# Nanobody replacements against a DCL family protein

The surface this nanobody covered on its target, a DCL family protein from Alphaproteobacteria, was made up of several strands and their neighbouring loops. The strands offered mostly hydrophobic side chains, while the loops carried a mix of acidic and basic ones.

Target sequence, possibly one domain of the protein: MGKSRKIKIKTRTFENAGDATAFFKEILNRYEIGKRLTQEDSADLMALLERHDERDEKIGSGVAGFIVDAPPEDAPPFSTRCFWIVQNSGNIVDFSYKHCLERKPSD

Starting nanobody: EVQLVESGGGLVQPGGSLTLSCAASGFSISLLVLAWYRQAPGKKRELVAYIFDDGVMAYMKSVKGRFTISRDNAKNSVYLQMNSLRAEDTAVYYCAAFDTDIDLEYWGQGTLVTVSS

Computed backbone of the complex, before any changes:
Amino acid sequence: MGKSRKIKIKTRTFENAGDATAFFKEILNRYEIGKRLTQEDSADLMALLERHDERDEKIGSGVAGFIVDAPPEDAPPFSTRCFWIVQNSGNIVDFSYKHCLERKPSD
Amino acid sequence: EVQLVESGGGLVQPGGSLTLSCAASGFSISLLVLAWYRQAPGKKRELVAYIFDDGVMAYMKSVKGRFTISRDNAKNSVYLQMNSLRAEDTAVYYCAAFDTDIDLEYWGQGTLVTVSS
């Protein structure tokens, strides 16, 4: 039997990591630079962020919204777009949806 | 004619301050998302700060507390107040305006900021 790793987040269940990756990649690609994500898409990103091993740092003082822009200077050179968190403090920080989907012990 | 024009760049000593201005002509900024980006020599252009159409502001961590973005819709202008400048802030600074409803971007030509003794 092949292994199937379901990805369950608060808002959705994906049958495998590939389906989850495609879902968040589609969100990433449909937003123009500078446009804040809708409340619905933001809820999916909040739920995904719970899987991030640095989620407390990424959330910081709380999440005011999400945007899409180019990755930071020190990011891997292969991506041209990433999600950014606008924190309630007024900081903006990036996060990787692919990192959030990496295998966890609790999967 | 549609353009964004930055001004206020120059040479400044470490610890000093500058105010960058960006004036829009040929379109109104009042409903747009405005931003400052910078590009150091040999580096990629990087985001510095956003100010959204509702006035929410967001900053890169490296400039938070030192830089302040603001907008004056009546003057059709966006500003970047830069305090406590460091050598690492040396870059060409670009203002940008985004009309995300119709997928339009406006970019200025840039203004050079050099932080050096």

All structures and changes in binding described here were computed, and none was measured. Residues are numbered sequentially along each chain, not by an antibody scheme. Each variant was made from the best nanobody so far, called the parent sequence, and compared with it. The starting design could not be placed reliably on the target.

## CDR2 and CDR1

It was F52M+D54N that was evaluated first, and the result was a looser predicted binder than the parent sequence. In CDR2, an aromatic ring became a flexible chain and a carboxylate became an amide. Neither design had a dependable binding geometry, so contacts could not explain the difference.

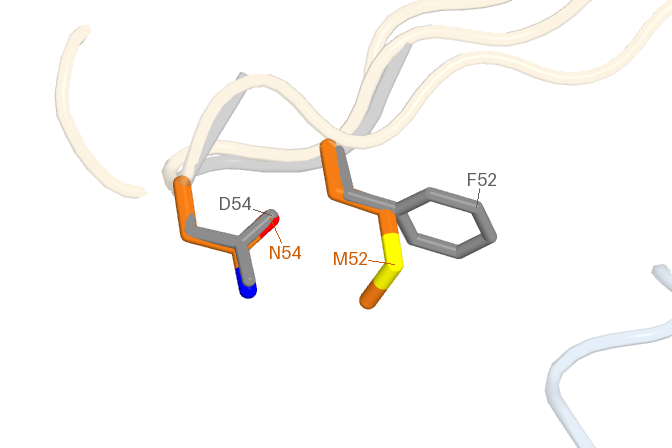
F52M+D54N with the old binder laid onto the new pose, old side chains in gray and new in orange; target residues, blue in close-ups, are too distant to be drawn. Throughout, dashed lines are the polar contacts of just the one model drawn; the discussion ignores those that don't recur across predictions.

With L32F+D54N, binding was likely to be poorer. This paired a larger CDR1 side chain with the same loss of charge in CDR2, and the nanobody's placement stayed uncertain.

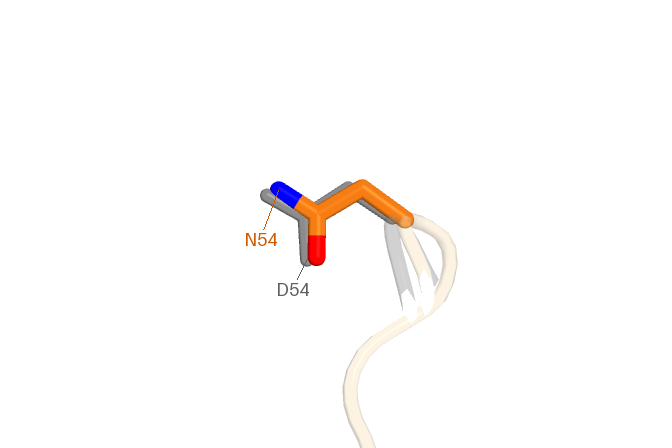
D54N with the old binder laid onto the new pose and no target residue close enough to draw.

F52Q alone came out as a predicted regression. Giving up an aromatic ring for a polar amide may have removed useful packing surface, though there was no trustworthy complex to confirm that.

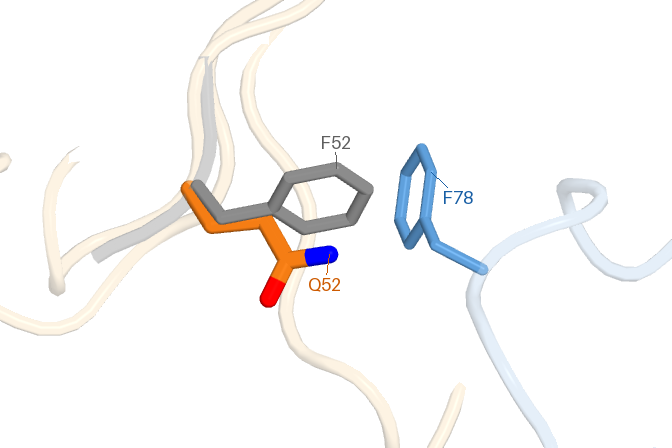
F52Q and target Phe78, with the old binder laid onto the new pose.

Next came M57I+A58V, and the resulting nanobody was expected to bind more loosely than the parent sequence. Both replacements put beta-branched side chains into CDR2. The binding geometry again remained unresolved, leaving the cause unknown and the starting sequence in place.

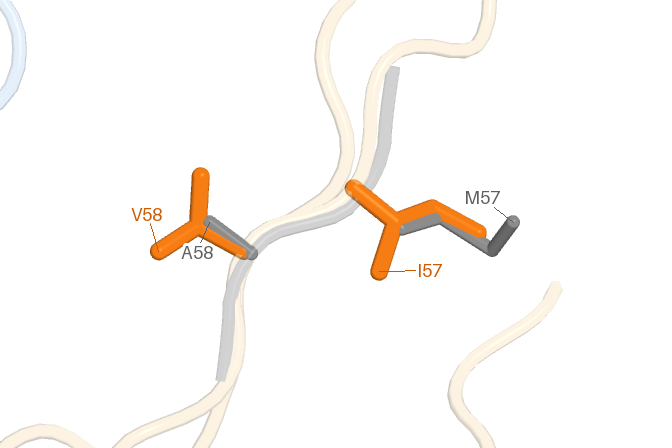
M57I+A58V with the old binder laid onto the new pose and no target residue in range.

## CDR1 and the base of CDR3

When L31G+F98R was made, binding was predicted to be far better, and this became the parent sequence. The nanobody now adopted a credible pose, in which its Arg98 rested against target Ile33 and its Gly31 made no lasting contact with the target.

Arginine can lay the aliphatic part of its side chain against a hydrophobic residue while keeping its charge in water, which may suit an isoleucine in an otherwise polar loop. Glycine might have helped indirectly by letting CDR1 change shape. Since the replacements arrived together, this variant could not divide the credit.

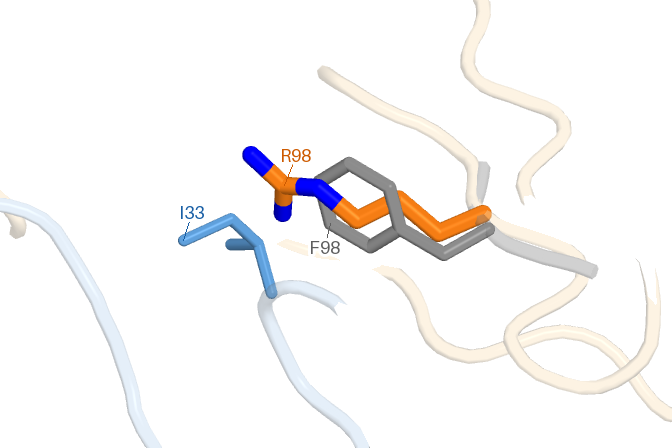
F98R beside target Ile33.

## CDR2 against target Arg36 and the strands

The replacement evaluated next was V56D, which gave a far looser binder in the model. Nanobody Val56 had only grazed target Arg36 and Val86, yet with aspartate the complex was no longer well defined. An acid near an arginine can look attractive, but here the cost of putting a charge beside a hydrophobic valine may have dominated.

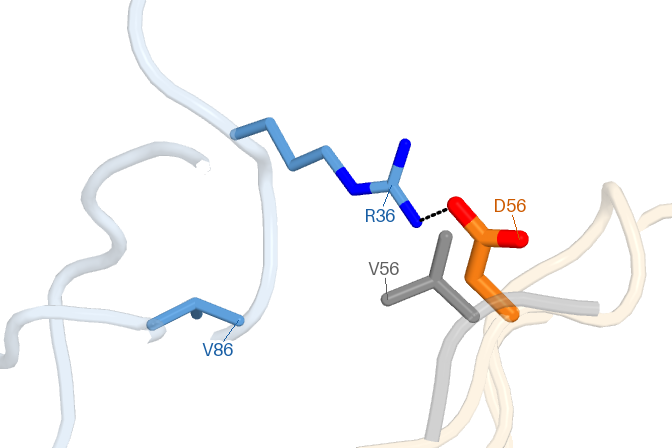
V56D with target Arg36 and Val86.

With D54N+Y59L, binding was likely to be much poorer. In the parent sequence, Asp54 formed a salt bridge with target Arg36, and the backbone of Tyr59 hydrogen-bonded to the backbone of target Gly90 and Ile92. The variant had no reliable placement. Asparagine cannot supply the charge for that bridge, and leucine may have altered how the backbone was held, but the two effects were not separated.

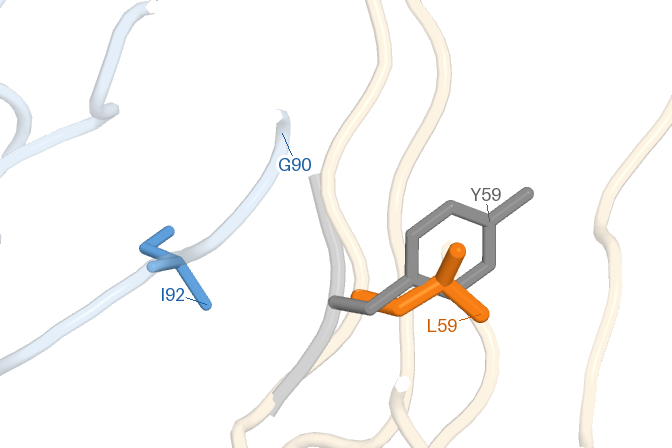
Y59L with target Gly90 and Ile92, the variant laid onto the earlier design's pose.

## CDR3 and CDR2 around the target's charged loop

D103G registered as a predicted improvement and was carried forward alongside L31G+F98R. Nanobody Asp103 had pressed against target Glu32, bringing two negative charges close together, whereas Gly103 only brushed that residue. Relief of the repulsion is the likeliest explanation. A contact can be worth giving up when its charges are mismatched.

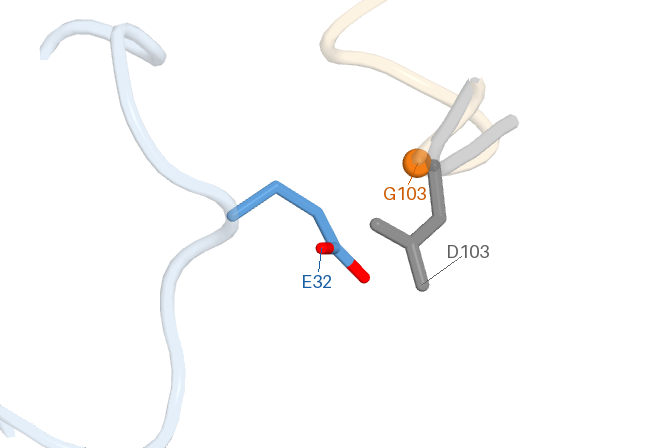
D103G beside target Glu32.

It was then T100Q that was evaluated, and the predicted binder was far looser than the parent sequence. Nanobody Thr100 had sat against target Gly34 and Lys35. Gln100 still leaned on Lys35, made a hydrogen bond to it through its own backbone, and bonded to the backbone of Gly34. Nanobody Arg98 also gained a hydrogen bond to the backbone of target Ile33.

However, the salt bridges from nanobody Asp53 to target Arg36 and from nanobody Asp101 to target Lys35 disappeared. The new hydrogen bonds apparently did not make up for them.

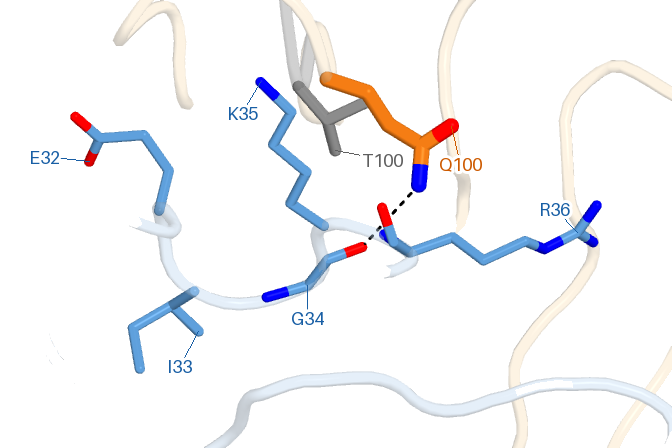
T100Q with target Glu32, Ile33, Gly34, Lys35 and Arg36.

Once A58T+T100S was introduced, binding was expected to be far poorer, and no convincing pose remained. Nanobody Ala58 had nestled against target Ile92, where threonine would add bulk and a hydroxyl. Serine at 100 removed a methyl group from the residue lying against target Gly34 and Lys35. Either change could have been responsible.

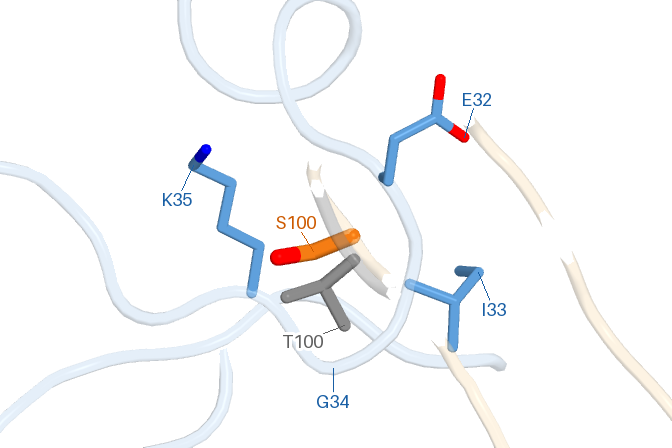
T100S with target Glu32 through Lys35, the variant laid onto the earlier design's pose.

D54G+D101Y came out as a large predicted regression. It removed the acids that had paired with target Arg36 and Lys35, respectively, and the nanobody could no longer be positioned with confidence. This suggested that matching the loop's positive charges mattered, without showing which acid mattered more.

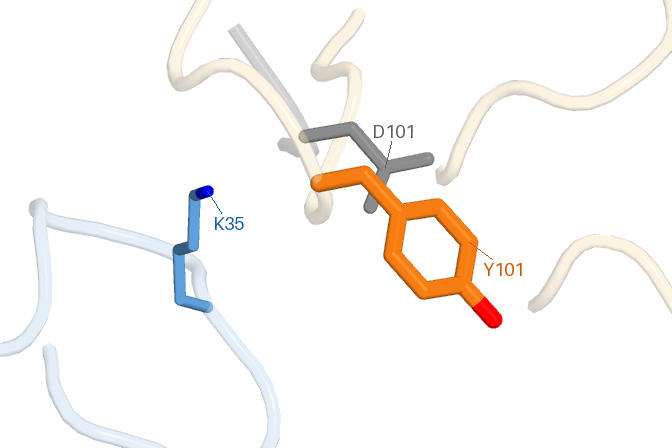
D101Y beside target Lys35.

The next variant was T100Y, modelled as about as tight a binder as the parent sequence, which kept its threonine. Where Thr100 had covered target Gly34 and Lys35, tyrosine lay along the whole stretch from Glu32 to Lys35 and hydrogen-bonded to the backbone of Ile33, Gly34 and Lys35. Nanobody Tyr50 also gained contact with target Ile92.

The salt bridges from nanobody Asp53 and Asp101 were lost, just as with glutamine. The broader contact made by tyrosine plausibly offset that loss, leaving no net gain.

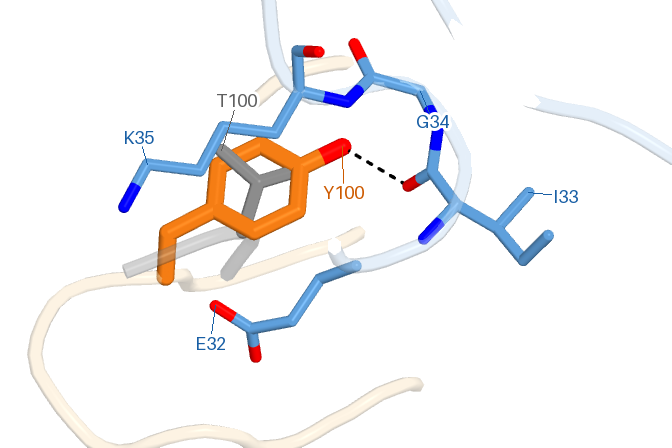
T100Y with target Glu32, Ile33, Gly34 and Lys35.

## The CDR1 surface

With S28T, binding was likely to be comparable, and the replacement was not kept. Neither serine nor threonine at this position engaged the target consistently, so the extra methyl group probably had little to affect.

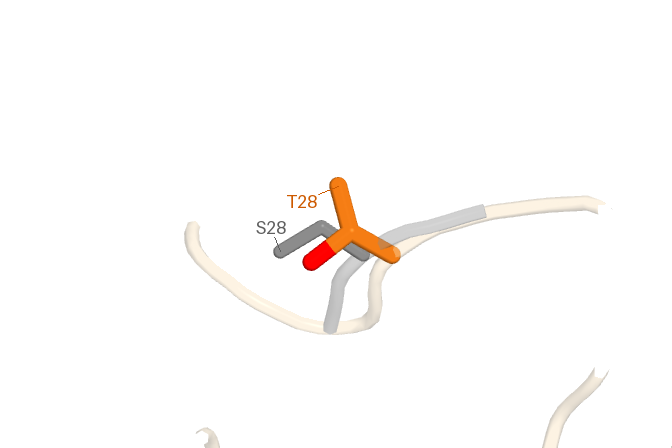
S28T, with no target residue near enough to draw.

## CDR2 on the target's strands

M57T+A58T registered as a large predicted step backward, with no dependable pose. Nanobody Met57 had only skimmed target Gly90, while Ala58 had been seated against target Ile92. Both variants containing A58T had now fared badly, hinting that this spot preferred a small nonpolar side chain, although A58T was never tested alone.

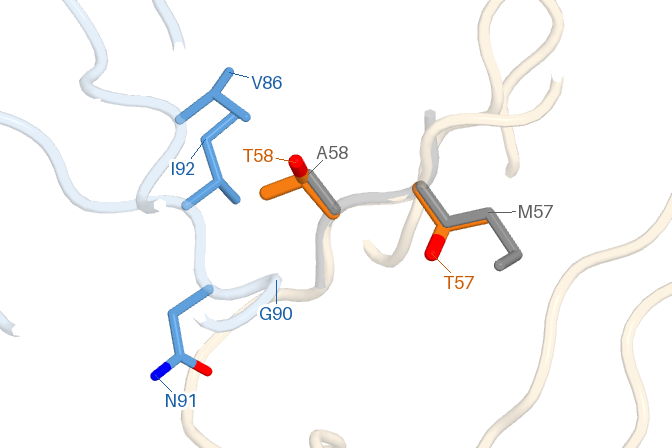
M57T+A58T with target Val86, Gly90, Asn91 and Ile92, the variant laid onto the earlier design's pose.

It was Y50M that came next, and the resulting nanobody was predicted to bind far more loosely. Methionine preserved the tyrosine's packing against target Gly34 and Ile67 but lost its hydrogen bond to target Asp69. Packing also vanished elsewhere, between nanobody Tyr37, Phe52 and Ala58 and target Asp69, Val86 and Ile92, respectively. The rigid ring and its hydroxyl may therefore have helped seat this whole face of the nanobody.

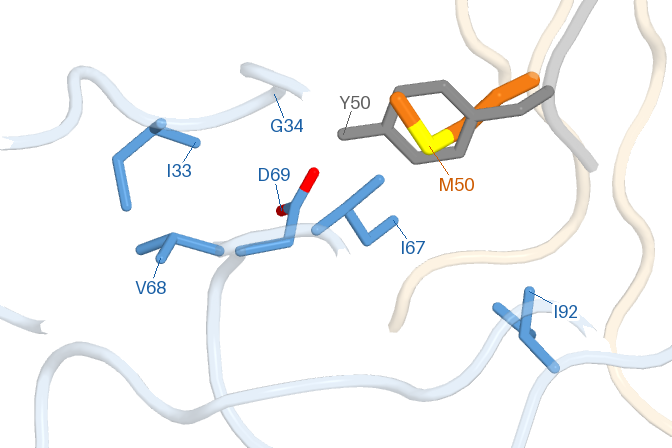
Y50M with target Ile33, Gly34, Ile67, Val68, Asp69 and Ile92.

When M57R was made, binding was expected to be about the same, and methionine stayed in the parent sequence. Both side chains made only glancing contact with target Gly90. Tolerance of a new charge suggested that position 57 lay at the rim of the interface, where a long side chain could reach water.

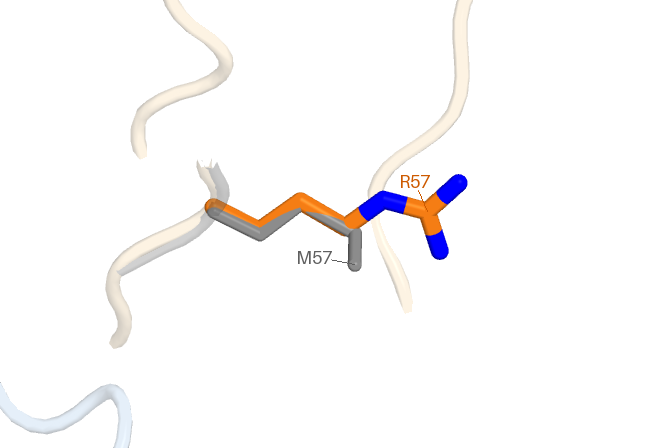
M57R, with no target residue close enough to be shown.

## CDR3 at target Ile33

R98T came out as a large predicted regression. Nanobody Arg98 had lain against target Ile33, and with threonine the pose became uncertain. A short, branched side chain probably lacked the reach for that contact. Because Gly31 was still present, this variant showed that position 98 mattered to the prediction in its own right.

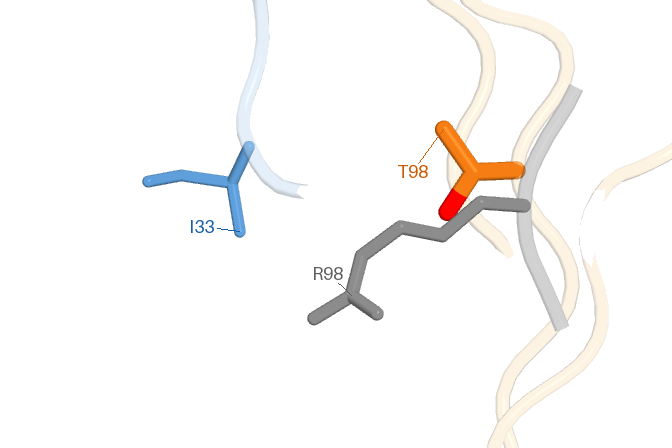
R98T beside target Ile33.

R98H was evaluated in turn, giving a looser predicted binder than the parent sequence, though the drop was smaller than with threonine. Histidine still lay against target Ile33, so the contacts alone did not explain the loss. Arginine's length, flexibility or positive charge may have added something that the ring could not.

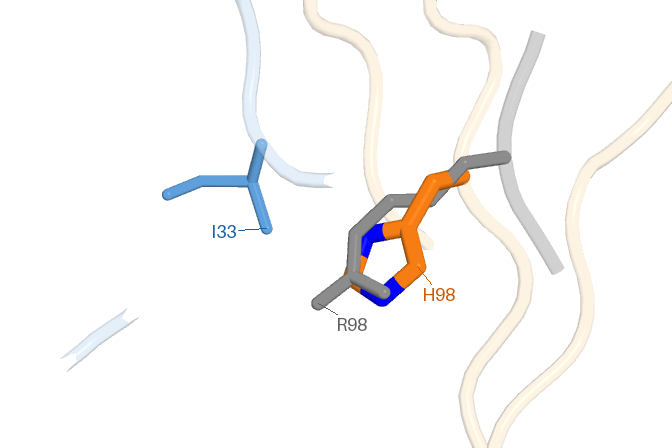
R98H beside target Ile33.

## The interface as a whole

The best design overall carried L31G+F98R+D103G. It was predicted to bind far better than the starting nanobody, and its interface was modelled with confidence.

Final nanobody: EVQLVESGGGLVQPGGSLTLSCAASGFSISGLVLAWYRQAPGKKRELVAYIFDDGVMAYMKSVKGRFTISRDNAKNSVYLQMNSLRAEDTAVYYCAARDTDIGLEYWGQGTLVTVSS

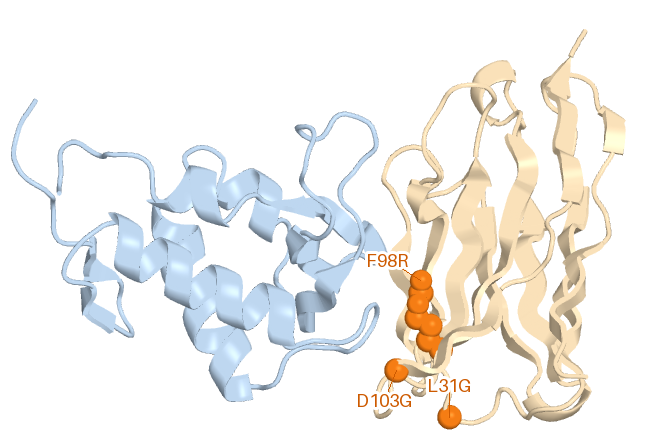
The final complex, with the target in pale blue, the nanobody in pale orange and the side chains that differ from the start as orange spheres.

Along the target's charged loop, the predictions favored complementary charges: nanobody Asp53 and Asp54 facing target Arg36, nanobody Asp101 facing target Lys35, and a neutral glycine at 103 near target Glu32. Against target Ile33, they preferred arginine at 98 to histidine and especially to threonine. At nanobody position 100, compact threonine left the salt bridges intact, while tyrosine did about as well through different contacts.

On the strands, they favored aromatic and nonpolar side chains with well-placed hydrogen bonds. Nanobody Tyr50 provided a ring against target Gly34 and Ile67 and a hydrogen bond to target Asp69. Nanobody Phe52 covered target Arg36, Ile67 and Val86, while Ala58 met target Ile92 and the backbone of Tyr59 paired with target Gly90 and Ile92. The framework contributed too, although it was never varied: its Tyr37 bonded to target Asp69, its Leu47 and Met60 gathered around target Ile92, and its Lys43 and Lys64 touched target Glu73 and Gly90, respectively.

The predictions argued against aspartate at nanobody positions 56 or 103, methionine at 50, glutamine at 52 or 100, and combinations that stripped away the salt-bridging acids or enlarged Ala58. They tolerated threonine at 28 and arginine at 57, where the nanobody had little or no contact with the target.